The target is the IIA component of a bacterial cellobiose-specific PTS system.

Target sequence: MNSEKLQQIAFELILSSGDARTLVHEAFKKMREDQFNEADEKINAANDSIVQAHKAQTGLLQSYANGDKIEMEILMVHAQDHLMTTITLKEVAAELLLMYQKNFELVK

Starting binder sequence: NLKEELKELFAEMKRLLDKMIEVEDKHVARVGKIFKQMEENPKDKEKQKELIEEYLKAMKDFLGGFRSVYKAILETMKKIKEVWKKM

Backbone model:
């Protein structure tokens, strides 16, 4: 895989991960405002962005598995750390939404 | 009472989520500066090596901060569940 393709993959990962992160932070805000349907919609949208980033990542792993020599660029390393931490944060948001909903019903 | 305890625990959760945002924003800014220097010094191989080492250190620091806040979030979730059992 050449350098231009790696940069395109890294750019897509960064943009999609950034979009997902913004949506997760908005979901946290909606949870604190008791707007649980809106929080769920933000989490689902964040997941859609993560799926797009994951497809680009999977393409890279398939190239490596096929024996392609892949030169690792710092941009790609940065893109990968963005994706991984964003996935983790989205999973926290999904669990936290359930906790905020239960708490609202228990103290209502 | 238990409702006051829940209120305090969810306030702690808010502080932890805000701290997570801070940890992430600090990391993004630090890496952004490193990436900018890499673009400004494309032919300086020694500078590129130095910047890669700085990035690896930044990643280590970020993962440490991220894990610390993540563990605190999990512990706070556990405390909330324990209060729910008393209700």
């Amino acid at each position: 895989m050449n350098s231009e393709k790696l940069q395109q993959i890294a750019f897509e990962l960064i943009l999609s991960s950034g979009d997902a992160r913004t949506l997760v932070h908005e979901a946290f805000k909606k949870m604190r405002e008791d707007q649980f349907n809106e929080a769920d919609e933000k989490i689902n949208a964040a997941n859609d962005s993560i799926v797009q980033a994951h497809k680009a990542q999977t393409g890279l792993l398939q190239s490596y598995a096929n024996g392609d020599k892949i030169e690792m660029e710092i941009l790609m390393v940065h893109a990968q750390d963005h994706l991984m931490t964003t996935i983790t944060l989205k999973e926290v948001a999904a669990e936290l939404l359930l906790m905020y909903q239960k708490n609202f019903e228990l103290v209502k | 009472n238990l409702k006051e305890e829940l209120k305090e625990l969810f306030a702690e959760m808010k502080r932890l989520l805000d701290k997570m945002i801070e940890v992430e924003d600090k990391h993004v800014a630090r890496v952004g500066k490193i990436f900018k220097q890499m673009e400004e010094n494309p032919k300086d191989k020694e500078k590129q090596k130095e910047l890669i080492e700085e990035y690896l250190k930044a990643m280590k620091d970020f993962l440490g901060g991220f894990r610390s806040v993540y563990k605190a979030i999990l512990e706070t979730m556990k405390k909330i569940k324990e209060v729910w059992k008393k209700m």

All structures and outcomes below are predictions from a structural model, plausible but not verified by measurement.

The first variant, E24L, replaces the binder's Glu24, which sits in helix 1 and forms a salt bridge with the target's Arg21 while lying against it. The mutation is predicted to diminish binding relative to the starting design, which remains the parent. No reliable binding mode emerges, probably because leucine cannot pair with the arginine's charge.

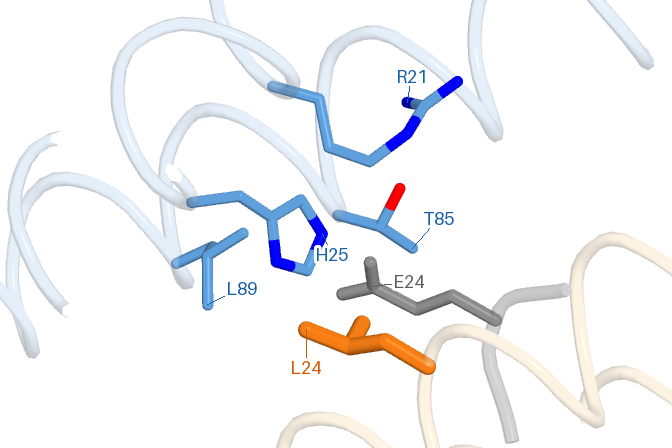
E24L, with the old side chain in gray, the new one in orange, and the target's Arg21, His25, Thr85 and Leu89 in blue. These views use one predicted model apiece and draw its polar contacts as dashes; the text counts only contacts that most of the models share.

In helix 2, I73S changes an isoleucine that only grazes the target's Val92. This variant is inferior by the score. Its placement on the target is uncertain, and so faint a contact hardly explains the loss; the isoleucine may instead support the binder's own packing.

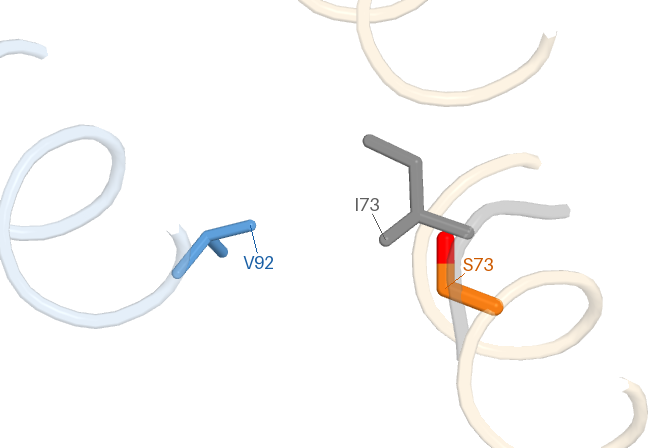
I73S beside the target's Val92.

M38F+W84Y alters both helices. The binder's Met38 rests on the target's Ile74, while Trp84 covers the target's Met99, Lys102, Asn103 and Leu106 and hydrogen-bonds to Asn103. The result is a predicted loss, without a dependable model of the complex. A rigid ring at 38 or a smaller one at 84 could be responsible.

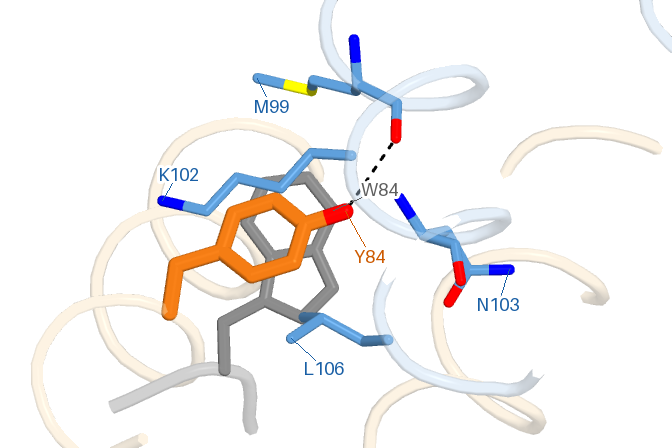
W84Y among the target's Met99, Lys102, Asn103 and Leu106.

F10S+I73V replaces Phe10 in helix 1, which lies against the target's Tyr100 and Asn103, and shortens Ile73 near the target's Val92. The pair is inferior to the parent by the score. The new contacts are uncertain. Losing the aromatic surface is a plausible cause, although the valine may contribute.

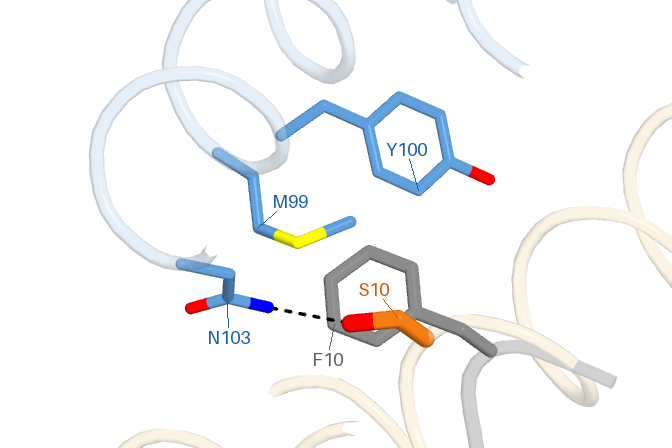
F10S near the target's Met99, Tyr100 and Asn103.

V28D puts an acid in helix 1, where Val28 only brushes the target's Arg21 and His82. It is predicted to boost binding greatly, and this variant becomes the parent. Asp28 forms a salt bridge with Arg21, and the binder's Glu24 gains a hydrogen bond to the target's His25. The likely benefit is that a carboxylate complements a positive charge that valine could do little with.

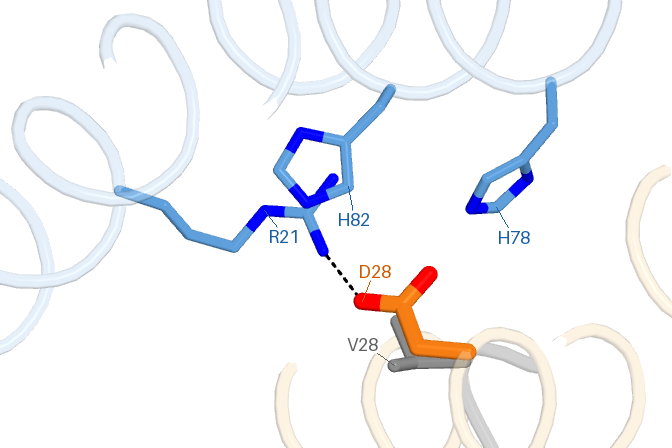
V28D with the target's Arg21, His78 and His82.

Y55Q+M77H makes helix 2 more polar. In the parent, Tyr55 contacts the target's Ile74 and Val77 and hydrogen-bonds to its Asp81, while Met77 lies against the target's Glu95, Leu96 and Met99. A large predicted loss follows, and the binder cannot be placed with confidence. Either mutation may leave hydrophobic target surface poorly covered.

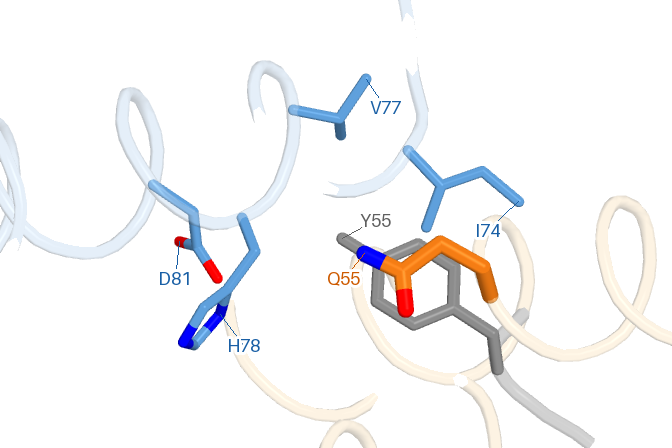
Y55Q with the target's Ile74, Val77, His78 and Asp81.

Further along helix 2, K81F replaces a lysine that pairs with the target's Glu95 and leans on its Met99. By the score, the variant is inferior. Phe81 still meets Met99, and the binder's Ile52 now reaches the target's Ile74, but the salt bridge disappears and the binder's Met77 leaves Glu95. The missing positive charge probably accounts for the loss.

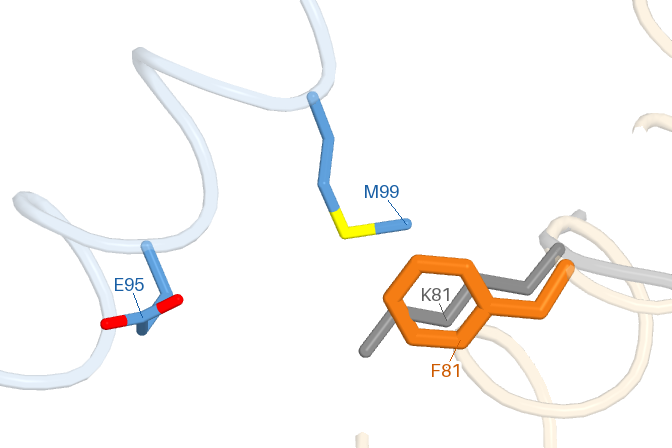
K81F beside the target's Glu95 and Met99.

Y55F removes the hydroxyl from the binder's Tyr55, which hydrogen-bonds to the target's Asp81 and covers its Ile74 and Val77. Predicted binding is essentially unchanged, and the parent is kept. Phe55 retains the hydrophobic contacts and also touches the target's His78, suggesting that the ring matters more than the hydrogen bond.

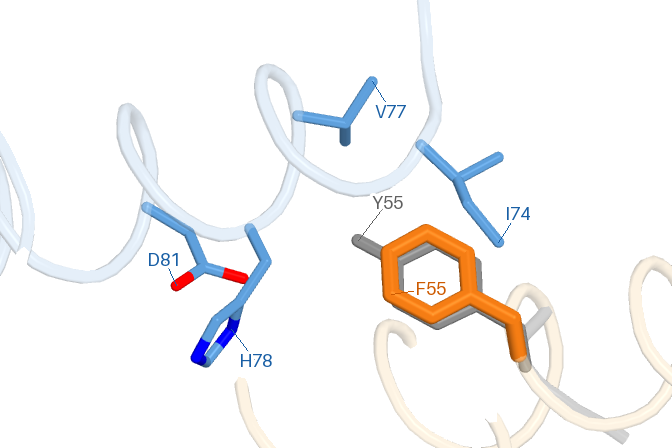
Y55F with the target's Ile74, Val77, His78 and Asp81.

I21K+K81R changes Ile21 in helix 1, which touches the target's His25, and Lys81, the partner of the target's Glu95 and Met99. Together they give a predicted gain, and both are carried forward. Lys21 and Arg81 keep the same contacts, including the salt bridge, so these do not explain the result. Arginine may pair better with the acid, or lysine may better suit a partly exposed site, but neither is tested alone.

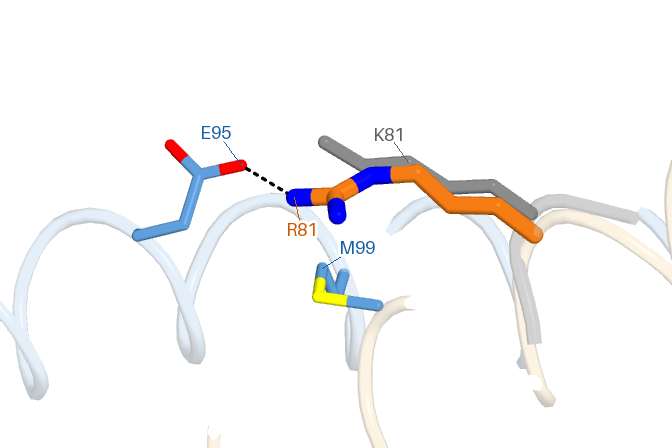
K81R beside the target's Glu95 and Met99.

E24Y puts an aromatic ring in place of the binder's Glu24, which at this stage lies against the target's Arg21 and hydrogen-bonds to its His25. The mutation is predicted to diminish binding sharply. Tyr24 contacts the target's Arg21 and Leu89 and hydrogen-bonds to the backbone of its Thr85, but the His25 bond is gone and the binder's Phe66 loses touch with Thr85. As with leucine, a neutral side chain seems a poor substitute for an acid beside this arginine.

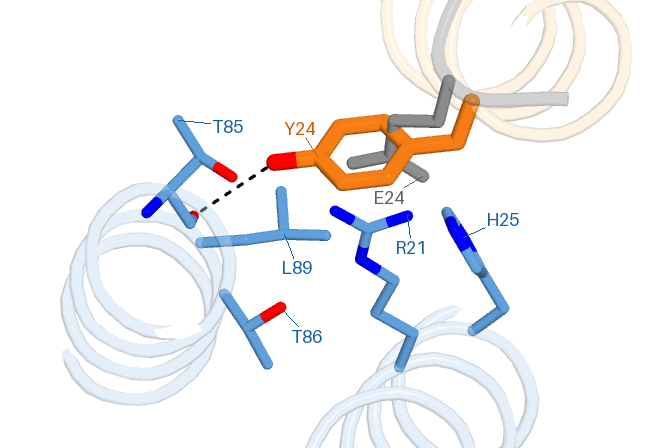
E24Y among the target's Arg21, His25, Thr85, Thr86 and Leu89.

F66S+Y70R exchanges two rings in the middle of helix 2. Phe66 covers the target's Thr85 and Thr88, and Tyr70 covers its Thr88 and Val92. The variant is far inferior by the score. Neither new residue holds a stable contact, and the binder also loses packing from Tyr55 to the target's Val77, along with the contacts of Met77 and Arg81 to the target's Glu95. One or both rings probably help seat the whole helix.

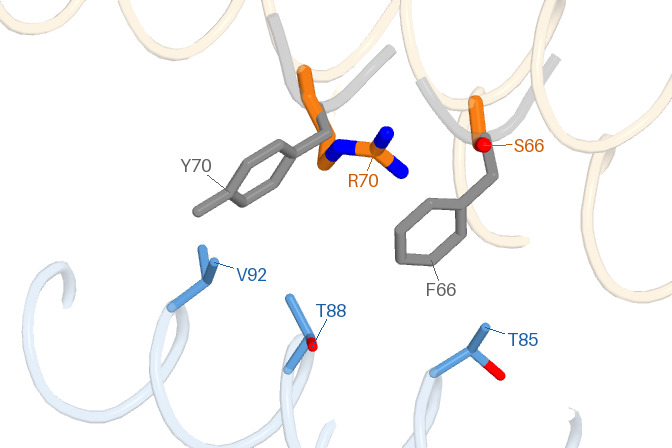
F66S+Y70R opposite the target's Thr85, Thr88 and Val92.

M38I introduces a branched side chain in helix 1, where Met38 rests on the target's Ile74. The outcome is a predicted loss. Ile38 scarcely reaches Ile74, so methionine's length and flexibility appear useful here.

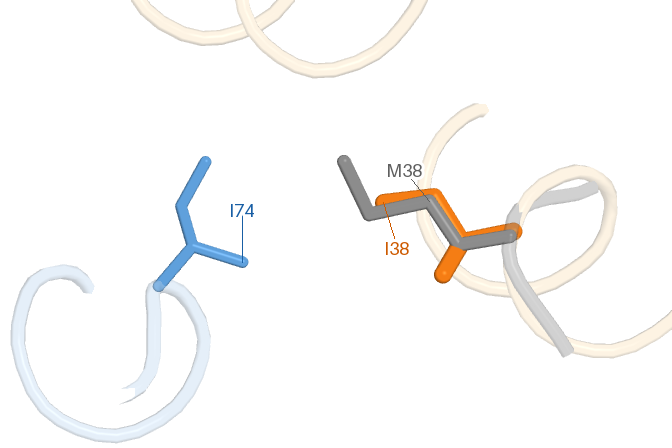
M38I beside the target's Ile74.

M59R replaces a helix 2 methionine in marginal contact with the target's Asp81. This variant is superior by the score and becomes the parent. Arg59 forms a salt bridge with Asp81 and lies against both it and the target's Val77, while the binder's Tyr55 shifts its hydrogen bond from Asp81 to the backbone of the target's His78. Arginine likely suits the site by offering a charged tip to the acid and an aliphatic stem to the valine.

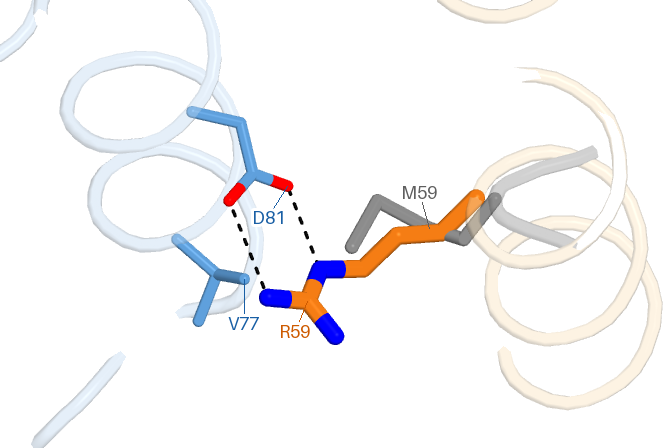
M59R with the target's Val77 and Asp81.

M77W enlarges the binder's Met77, which sits against the target's Glu95, Leu96 and Met99. It is predicted to diminish binding. Trp77 keeps Glu95 and Met99 but loses Leu96, and the binder's Arg81 no longer pairs with Glu95. The bulky ring may fit less closely than a flexible chain and disturb its neighbour.

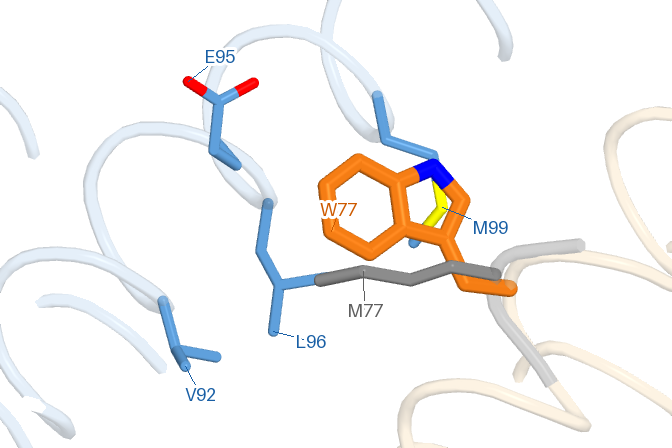
M77W among the target's Val92, Glu95, Leu96 and Met99.

F10I+L17I places two isoleucines in helix 1, where Phe10 contacts the target's Tyr100 and Asn103, and Leu17 its Phe28 and Leu96. The predicted loss is large. Ile17 keeps the same partners, whereas Ile10 trades Tyr100 for the target's Met99. The binder's Leu6 and Met13 pick up Asn103 and Met99 respectively, but its Met77 and Arg81 both lose Met99. This rearranged packing may be the cause, though it cannot be assigned to either mutation alone.

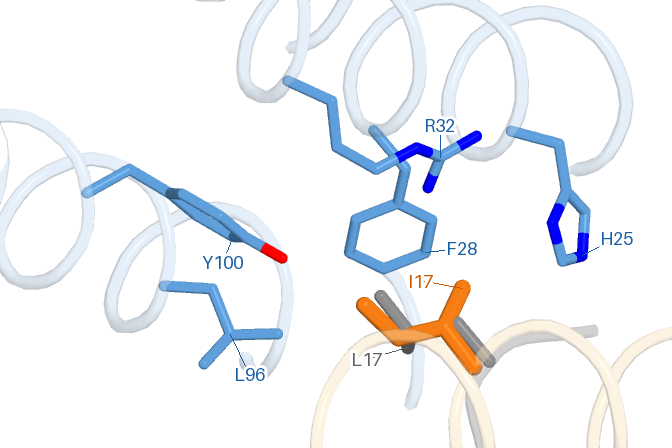
L17I with the target's His25, Phe28, Arg32, Leu96 and Tyr100.

F62D swaps a helix 2 ring that touches the target's Thr85 for an acid. By the score the variant is level with the parent, and it is not adopted. Asp62 makes no lasting target contact, the binder's Phe66 leaves Thr85 and Thr88 of the target, and Arg59 leaves the target's Val77. A new hydrogen bond from the binder's Tyr70 to the backbone of the target's Leu89 may compensate, but the contacts do not fully explain the tolerance.

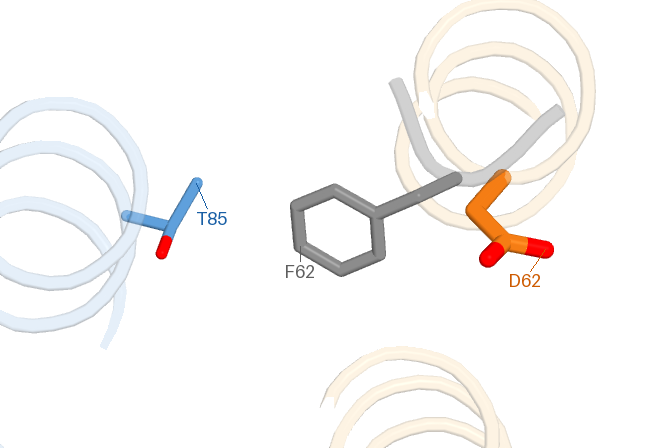
F62D beside the target's Thr85.

L17F+F62R changes the binder's Leu17, which lies on the target's Phe28 and Leu96, along with Phe62, which touches the target's Thr85. The combination brings a predicted loss. Phe17 adds the target's Val92 to its partners, Arg62 touches the target's Asp81 and hydrogen-bonds to Thr85, and the binder's Met20 reaches the target's Leu89. However, the binder's Glu24 loses its hydrogen bond to the target's His25. Either mutation may shift the helices enough to outweigh the added contacts.

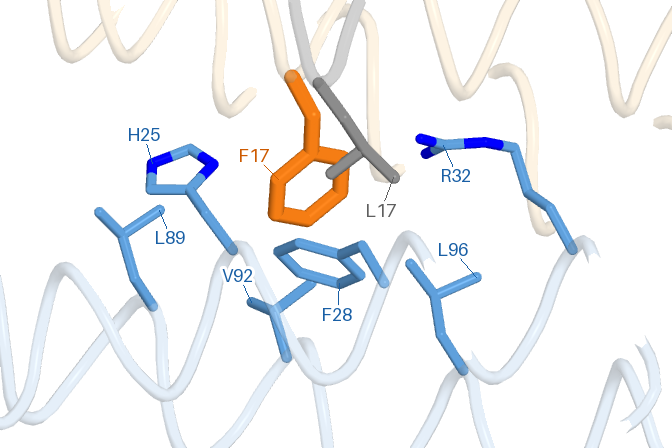
L17F with the target's His25, Phe28, Arg32, Leu89, Val92 and Leu96.

The best design overall is the starting binder with I21K+V28D+M59R+K81R. It is far superior to the start by the score, and its interface is predicted with confidence.

Final binder sequence: NLKEELKELFAEMKRLLDKMKEVEDKHDARVGKIFKQMEENPKDKEKQKELIEEYLKARKDFLGGFRSVYKAILETMKKIREVWKKM

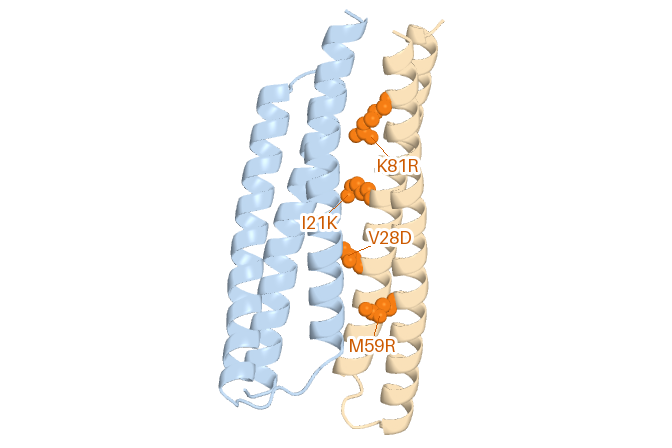
The whole final complex, with the target in pale blue, the binder in pale orange, and the side chains that differ from the start as orange spheres.

The predictions favor a binder whose two helices present a long hydrophobic face, with complementary charges opposite the target's charged residues. The clearest gains come from replacing marginal nonpolar contacts with salt bridges: Asp28 joins Glu24 at the target's Arg21, and Arg59 meets the target's Asp81. A basic residue at binder position 81 is also favored, opposite the target's Glu95, although Arg81 and Lys21 are supported only as a pair.

For packing, the models favor flexible methionines at binder positions 38, against the target's Ile74, and 77, against its Leu96 and Met99. Either tyrosine or phenylalanine serves at binder position 55. The binder's Phe10, Leu17, Phe66, Tyr70 and Trp84 are worth keeping, with the caution that the evidence comes from paired mutations, while its position 62 tolerates an aspartate. The predictions argue against neutral replacements for the binder's Glu24, serine at its position 73, polar substitutes for its main packing residues, and tryptophan at its position 77. Added contacts do not by themselves bring a predicted gain, particularly when they cost a well-placed salt bridge or hydrogen bond.